Editing a nanobody against a DUF503 protein

Our target is a DUF503 domain-containing protein from a Clostridiales bacterium: MMHLLVVTASLRAPWCTSLKDKRSVVKPLVQKIRQQFNVSANESGHQDSHTMMEITIAGLSFDTASGDSLNEALYGFIQRNTQAEIIAWDAEYR

Our starting binder is a nanobody of 114 residues: QVQLVESGGGLVQVGGSLRLSCVVSGSNFSASIVGWYRQAPGKRREMVADILFLGSTIYAGSVKGRFTISRDNAKKTSYLQMNNVKPEDTGVYYCRLLRRSQYWGQGTQVTVSS

Folding the sequences together gives this model.
């Protein structure tokens, strides 16, 4: 039975002083997520903020157990692949 | 309302051990990511360890092999076992609960005597 995992992650990069600085943080991170996982990922909020970013990630899983494993793997990957702080992490199945 | 209460901090000798506890109330603890962070004077707060709701763990390189994070969902409690402590481990240790928002405790001081 297929499930759709949707993760909404909010991150903060307090050193960023411009939208250009923030884009240099968020764009490579989104690209790395797409490269590492078979998921859709996009910046989905806080586009006008210099320091805040929201990324929405969506992936299919065969069951909730594999979806839960994907959720944990995404968190660990993001934590290791950016200096930005993860400040919210909301995971749902749709 | 969510409350996090850390305990177990204090003075510990280099090479010694200390166990920190974080008791959480007013939240869906089992669905949350729990973390331990620390802040030394004049430094930014840094991640020490995270434990995810399925029990996967992530450690900062500086503490890997020496510290162990755990959780007890029935008691809504997270533990940080600190072994073989070093002077660089001195700082205020904060528990963090993360889901749709983040929540922080008030912190517990750990001082490693050299």
């Amino acid at each position: 039975m297929m499930h759709l995992l949707v993760v909404t992650a909010s991150l903060r990069a307090p050193w960023c002083t411009s939208l250009k600085d923030k884009r240099s943080v968020v764009k490579p991170l989104v690209q790395k997520i797409r490269q590492q996982f078979n998921v859709s990922a996009n910046e989905s909020g806080h586009q006008d903020s210099h320091t805040m970013m929201e990324i929405t990630i969506a992936g299919l899983s065969f069951d909730t157990a594999s979806g839960d494993s994907l959720n944990e793997a995404l968190y660990g990957f993001i934590q290791r692949n950016t200096q930005a702080e993860i400040i919210a992490w909301d995971a749902e199945y749709r | 309302q969510v409350q996090l209460v850390e305990s177990g901090g204090g003075l510990v000798q280099v090479g010694g051990s200390l166990r920190l506890s974080c008791v959480v109330s007013g939240s869906n603890f089992s669905a949350s990511i729990v973390g331990w962070y620390r802040q030394a004077p004049g430094k930014r707060r840094e991640m020490v360890a995270d434990i995810l709701f399925l029990g996967s763990t992530i450690y900062a390189g500086s503490v890997k092999g020496r510290f162990t994070i755990s959780r007890d969902n029935a008691k809504k409690t997270s533990y940080l076992q600190m072994n073989n402590v070093k002077p660089e481990d001195t700082g205020v240790y904060y528990c963090r609960l993360l889901r749709r928002s983040q929540y922080w405790g008030q912190g517990t001081q750990v001082t490693v005597s050299s």

The site has two parts. A helical stretch of the target presents D68, N71, E72, Y75 and Q79, mostly to the binder's CDR2 loop, and a strand running from E85 to D90 meets CDR3. We number each chain sequentially, without an antibody scheme. Every structure and outcome here is predicted, and none is measured.

Round one is R99G/S101T, in CDR3. Binder R99 makes a backbone-to-backbone hydrogen bond with target W89, and S101 just brushes target I87. If these edits are made, binding is predicted to be better, so we carry both forward. G99 keeps the bond, which needs no side chain, T101 grazes target I87 and A88, and the binder's framework residue M47 comes to rest against target Q79. We can't say which edit helps.

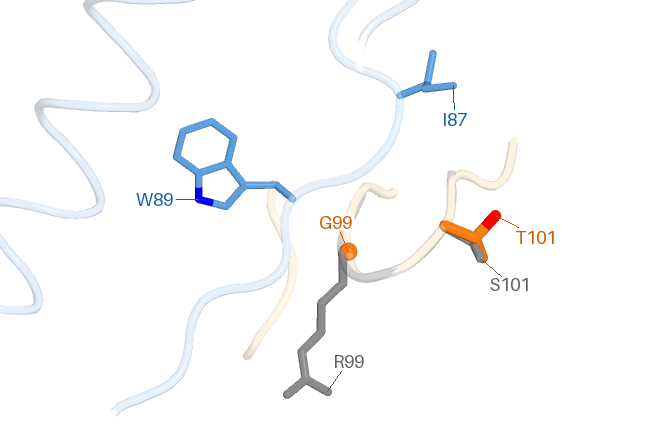
R99G/S101T beside target I87 and W89, with old side chains in gray, new ones in orange and target residues in blue. The close-ups each come from a single predicted structure, whose polar contacts are dashed; a bond that most other predictions lack is treated as absent in the text.

Round two is L52M/L98F. Binder L52 lies against target E72 and Y75, while L98 sits among target Y75, I87, A88 and W89. Our model estimates that the pair greatly diminishes binding relative to the best design so far. It can't place the variant reliably, so crowding by the phenylalanine ring is only a guess.

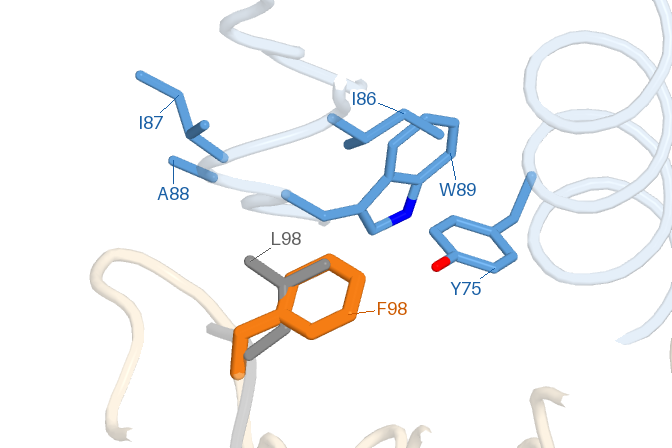
L98F among target Y75, I86, I87, A88 and W89.

In round three we try S56K/R96W/G99L. S56 hydrogen-bonds to target E72, R96 to target Y75 and the I86 backbone, and G99 to the target's W89 backbone. In predicted binding, these edits make the binder far inferior to the best design so far. All those bonds go, although binder R100 takes over the one to W89. Tryptophan presumably can't reproduce arginine's bonding geometry, and K56 brings a positive charge near target R80, which may repel it.

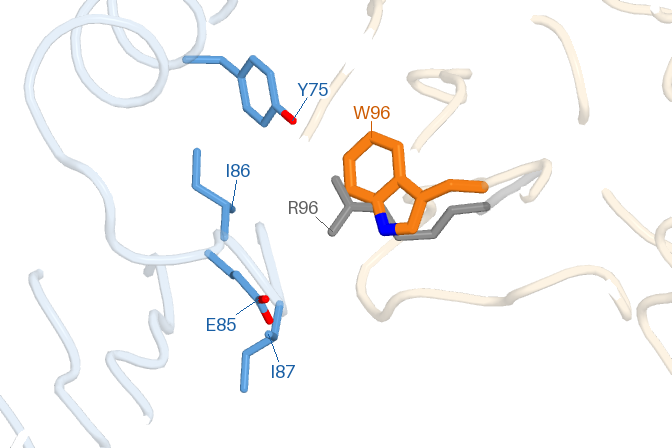
R96W near target Y75, E85, I86 and I87.

Round four is L52N/S56K/Q102K. L52 touches target E72 and Y75, S56 bonds to that same glutamate, and Q102 leans on target I87. In the computation, this variant performs far worse than the best design so far. Its position on the target is uncertain, leaving us no contacts to explain the drop.

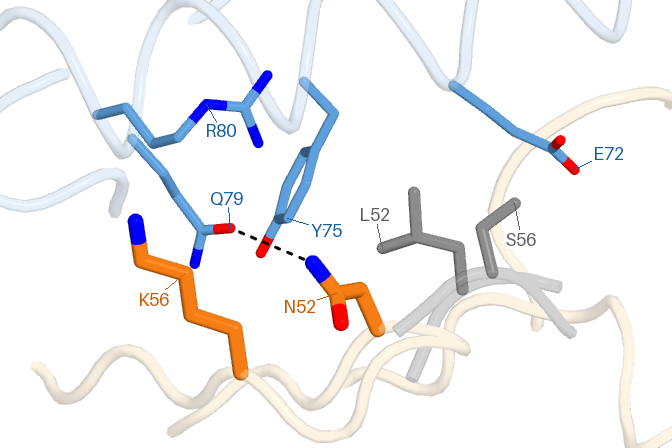
L52N/S56K with target E72, Y75, Q79 and R80.

Round five, D50S/L52H, changes two neighbors of target Y75. Binder D50 hydrogen-bonds to it and to target Q79, and L52 rests against it. With these edits, binding is expected to be much poorer. No dependable complex emerges, but serine may be too short to bridge the two partners that aspartate reaches.

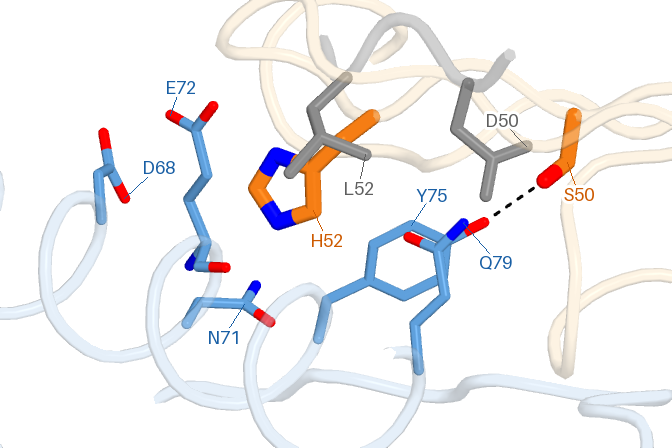
D50S/L52H facing target D68, N71, E72, Y75 and Q79.

Round six is L52F/S56E/G99I. L52 and S56 both meet target E72, and G99 pairs with the backbone of target W89. Our model estimates a large loss of binding and settles on no clear arrangement. One possibility is that a glutamate at binder position 56 is unwelcome beside the acidic E72.

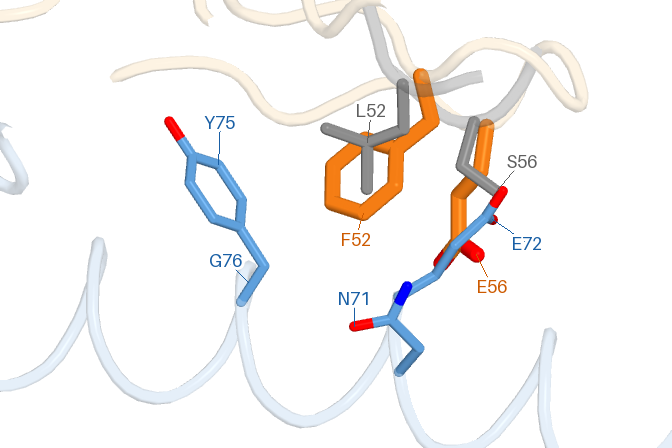
L52F/S56E alongside target N71, E72, Y75 and G76.

In round seven we have I33L/L54V/I58V. I33, in CDR1, contacts target Y75 and W89, L54 contacts target D68 and E72, and I58 contacts target Y75 and G76. In modelled binding, the edits leave the binder far behind the best design so far. L33 loses target W89, V54 loses target D68, and V58 only skims the helix. All three remain hydrophobic, which suggests that reach and shape matter too.

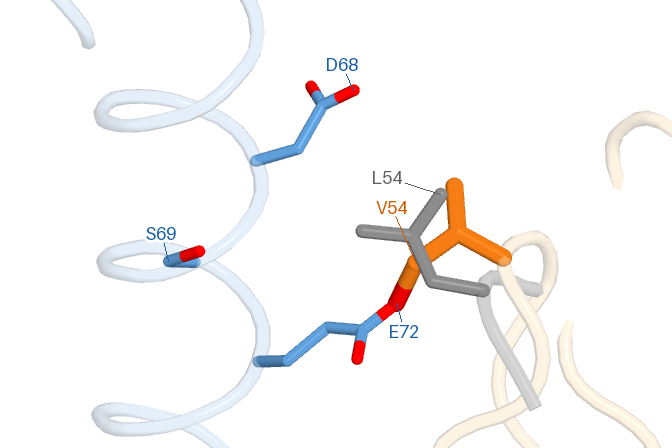
L54V next to target D68, S69 and E72.

Round eight is S56Y/L98M. S56 has its hydrogen bond to target E72, and L98 spans from target Y75 to the strand. The variant is predicted to perform far worse than the best design so far. Y56 lies against target D68 and E72 without that bond, while M98 gains target I86 and gives up W89. The new packing apparently doesn't repay what is lost.

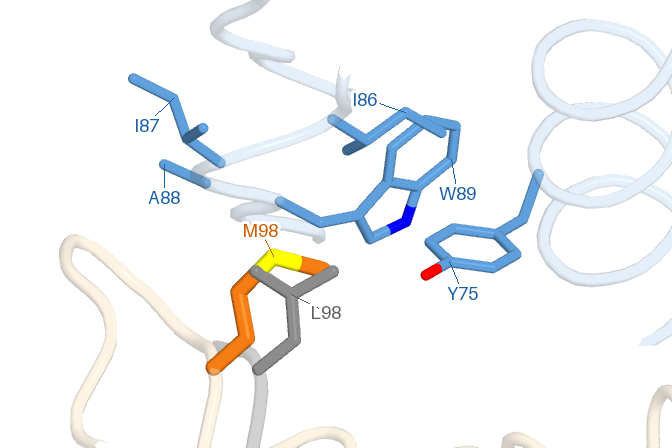
L98M amid target Y75, I86, I87, A88 and W89.

Round nine is I33Y/D50S/L52N. All three original residues touch target Y75, with I33 also reaching target W89 and D50 bonding to target Q79. If we make these edits, predicted binding is much poorer. The binder finds no trustworthy placement, perhaps because so much of the tyrosine's surroundings changes at once.

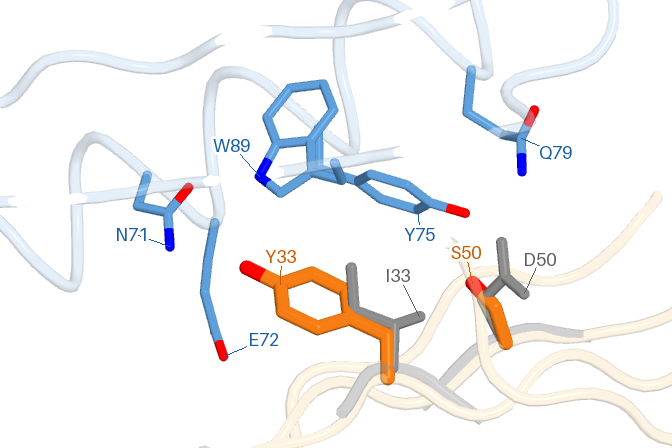
I33Y/D50S with target N71, E72, Y75, Q79 and W89, the variant laid onto the earlier design's pose.

In round ten we try R96H/T101I. R96 bonds to target Y75 and the I86 backbone, whereas T101 hardly meets the strand. Our model estimates that the pair diminishes binding. H96 holds no consistent contact, and I101 merely grazes target I87. Histidine probably lacks arginine's reach, though we haven't tested it alone.

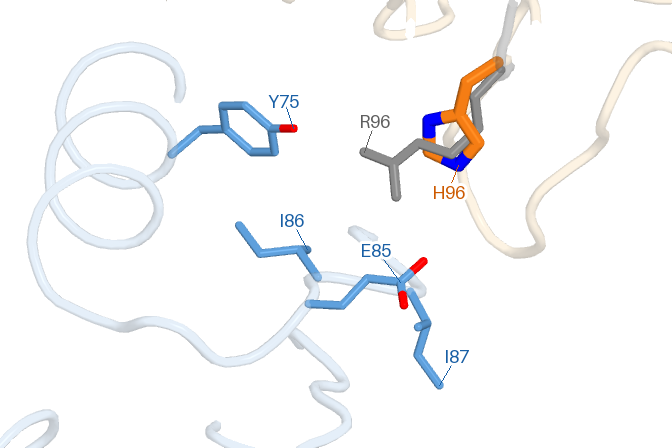
R96H beside target Y75, E85, I86 and I87.

Round eleven is L52R/R100D. L52 sits on target E72 and Y75, and R100 forms a salt bridge with target D90. In expected binding, this makes the binder far inferior to the best design so far. The geometry is unresolved, but the charge reversal would plausibly turn attraction to D90 into repulsion.

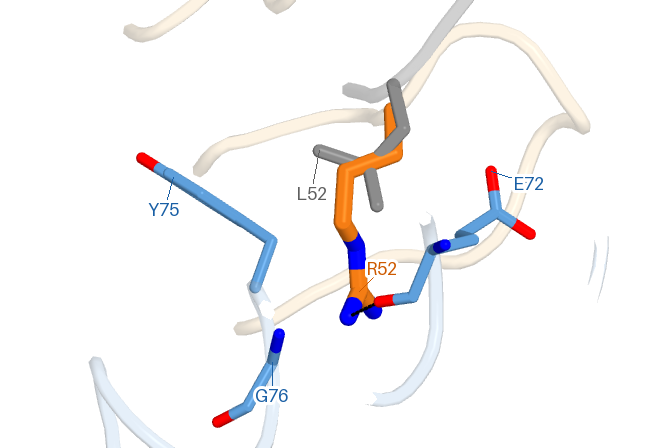
L52R near target E72, Y75 and G76.

Round twelve is F53H/I58Y. F53 rests on target N71, and I58 on target Y75 and G76. As modelled, the variant performs far worse than the best design so far. Y58 keeps its packing and adds a hydrogen bond to the target's E72 backbone, but H53 makes only glancing contact, and binder M47 leaves target Q79. Those losses may outweigh the extra bond.

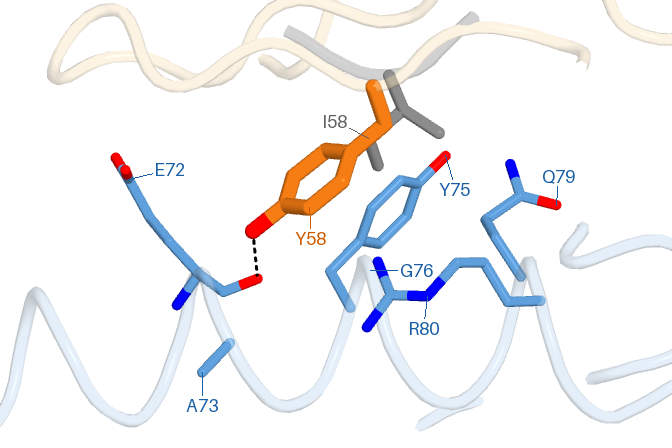
I58Y against target E72, Y75, G76 and Q79.

Round thirteen brings R100I/T101L/Q102R. R100 pairs with target D90, T101 brushes the strand, and Q102 lies on target I87. If these edits go in, binding is expected to be far poorer. We get no reliable structure to inspect, although isoleucine can't form the salt bridge, and that may contribute.

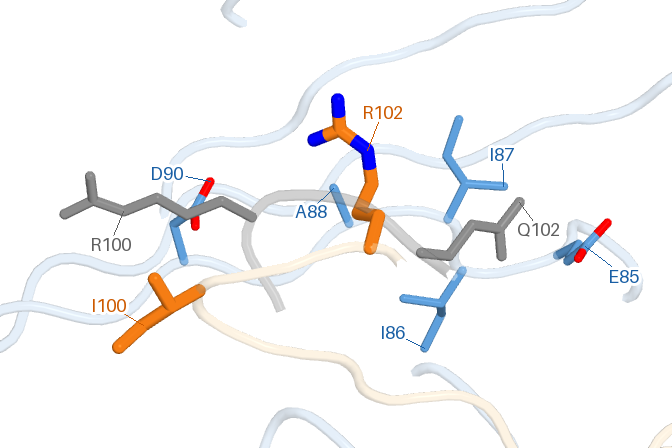
R100I/Q102R along target E85, I86, I87, A88 and D90.

Round fourteen is L52G/I58P/R96K. L52 and I58 both press on target Y75, and R96 bonds to it and to the target's I86 backbone. Our model estimates sharply diminished binding, with no convincing docked arrangement. Glycine loosens a backbone and proline constrains it, so a distorted CDR2 is one possible cause.

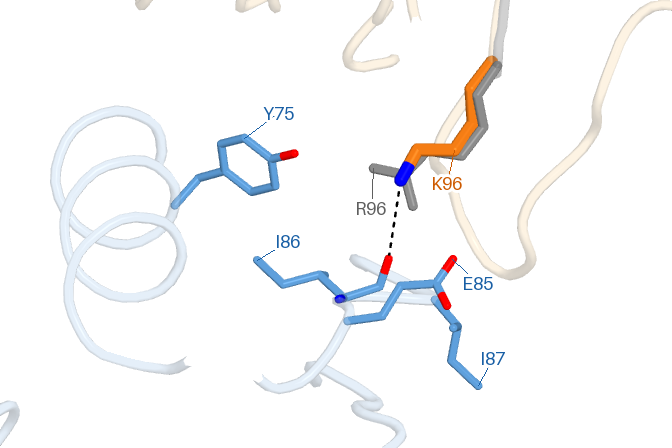
R96K with target Y75, E85, I86 and I87.

In round fifteen we have I33L/L52R/G99A. I33 touches target Y75 and W89, L52 touches target E72 and Y75, and G99 bonds to target W89. In predicted binding, the edits put the binder far below the best design so far. The new residues keep all those contacts, yet R52 comes close to the like charge of target R80, and binder D50 and I58 stop packing against Y75. Repulsion and a disturbed fit could both be involved.

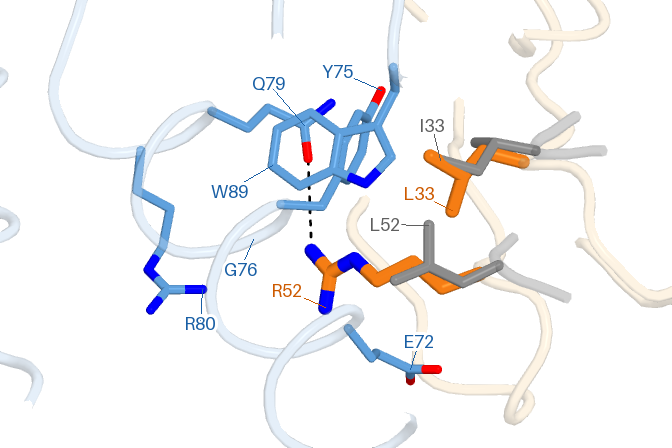
I33L/L52R among target E72, Y75, R80 and W89.

Round sixteen is L52H/L98Y. Both leucines contact target Y75, and L98 also covers target I87, A88 and W89. This variant is computed to perform far worse than the best design so far. Its placement is too doubtful to interpret, though rigid, partly polar rings may fit these spaces poorly.

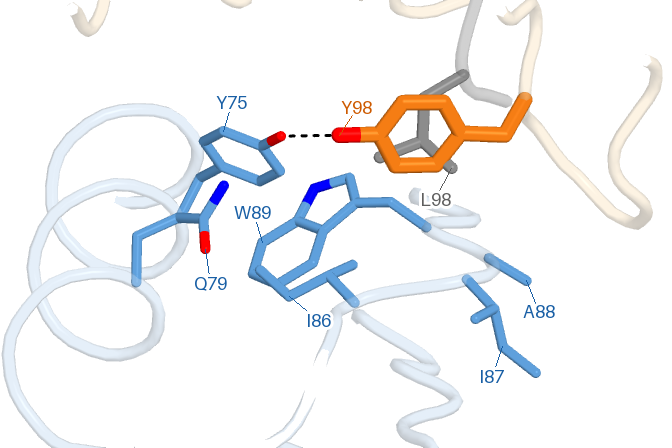
L98Y beside target Y75, Q79 and I86 through W89.

Round seventeen is L54N/G99L. L54 lies over target D68 and E72, and G99 has its backbone bond to target W89. With this pair, binding is predicted to be poorer. N54 hydrogen-bonds to target E72 but loses D68, and L99 has no stable contact, as in round three. Binder I33, F53 and L98 each lose some packing while new framework contacts appear, which suggests that the whole binder shifts.

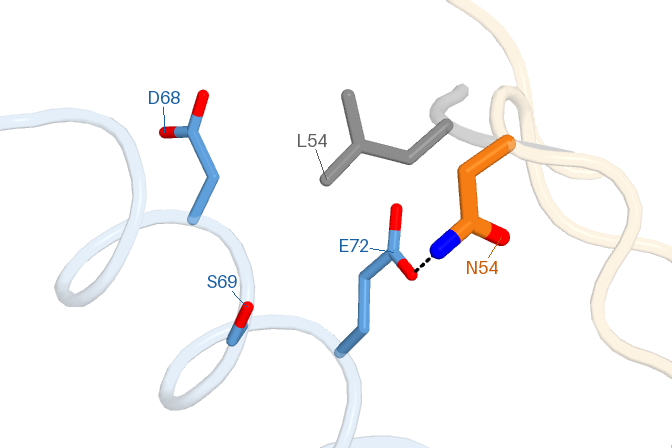
L54N facing target D68, S69 and E72.

Round eighteen is L52A/I58L/G99R. L52 touches target E72 and Y75, I58 touches target Y75 and G76, and G99 bonds to target W89. Our model estimates that these edits boost binding, and we keep all three. A52 still meets target Y75, L58 moves onto target Q79, and the restored R99 retains the backbone bond. Binder F53 now reaches target W89, and the binder's G55 and S56 backbones bond to target E72, although R96 loses its bond to target Y75 and M47 leaves target Q79. Perhaps the smaller alanine lets CDR2 settle closer, but the credit belongs to the set.

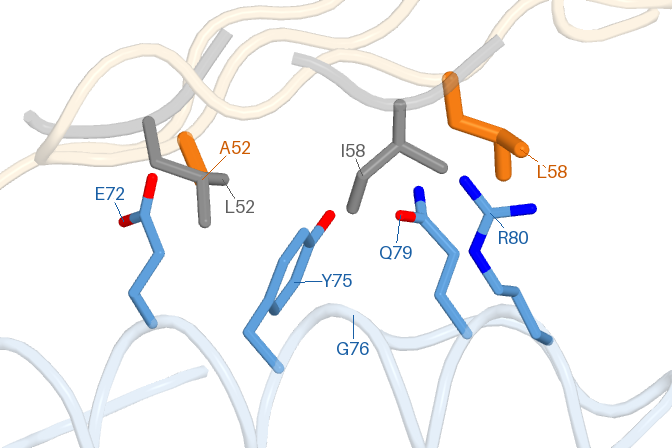
L52A/I58L with target E72, Y75, G76, Q79 and R80.

Round nineteen is G55S/R100S. The G55 backbone bonds to target E72, and R100 makes its salt bridge with target D90. In predicted binding, the pair makes the binder far inferior to the best design so far, and no reliable complex appears. Serine can't supply the charge at 100, and it may disfavor a turn that glycine allows at 55.

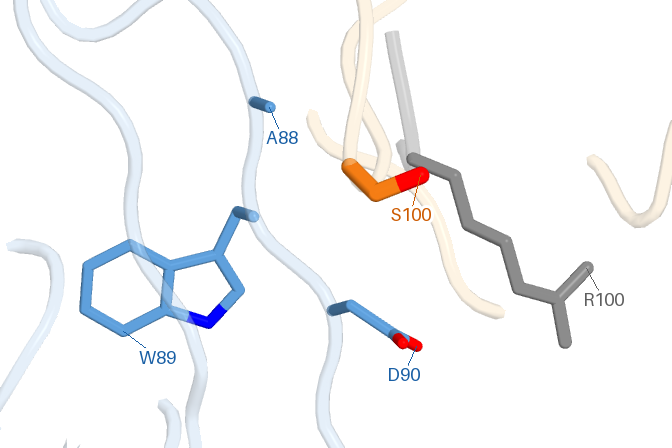
R100S near target A88, W89 and D90, the variant laid onto the earlier design's pose.

The best design overall comes from round eighteen. Since position 99 returns to arginine, it differs from the start by L52A/I58L/S101T. It is predicted to bind better than the start, and its interface is modelled with confidence.

Here is its sequence: QVQLVESGGGLVQVGGSLRLSCVVSGSNFSASIVGWYRQAPGKRREMVADIAFLGSTLYAGSVKGRFTISRDNAKKTSYLQMNNVKPEDTGVYYCRLLRRTQYWGQGTQVTVSS

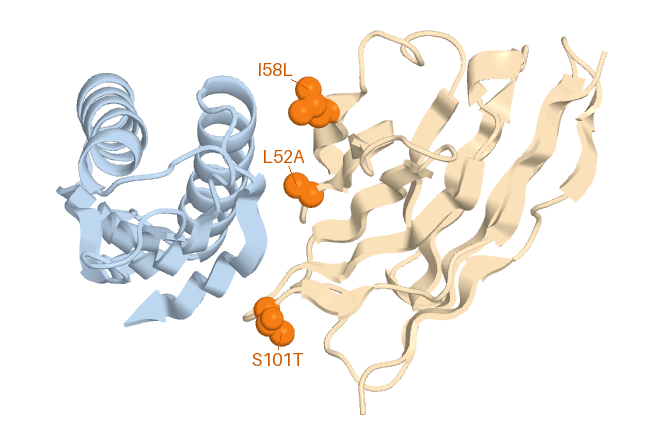
The whole final complex, with the target in pale blue, the binder in pale orange and side chains that differ from the start as orange spheres.

So what does this target want? Our edits always come in groups, so preferences at single positions are inferences. Along the helix, the predictions favor a CDR2 that surrounds target E72 with hydrogen bonds, from the backbone of binder residues 53 to 56 and from the small S56 hydroxyl. They favor binder D50 bridging target Y75 and Q79, and fitted hydrophobic side chains around it: I33 and A52 on target Y75, F53 on target N71 and W89, L54 on target D68 and E72, and L58 on target Q79.

Along the strand, they favor a long, positive R96 reaching target E85 and the I86 backbone, a leucine at 98 covering target I86 through W89, and R100 paired with target D90. Binder position 99 works through its backbone, and both arginine and glycine appear there in improved designs.

The predictions discourage combinations that remove the arginines at 96 and 100, put charge or bulk at 56, or replace the leucine at 98. At binder position 52, alanine is the only replacement found in an improved design. Every variant with a long, aromatic or polar side chain there, or with none at all, is predicted to bind far worse.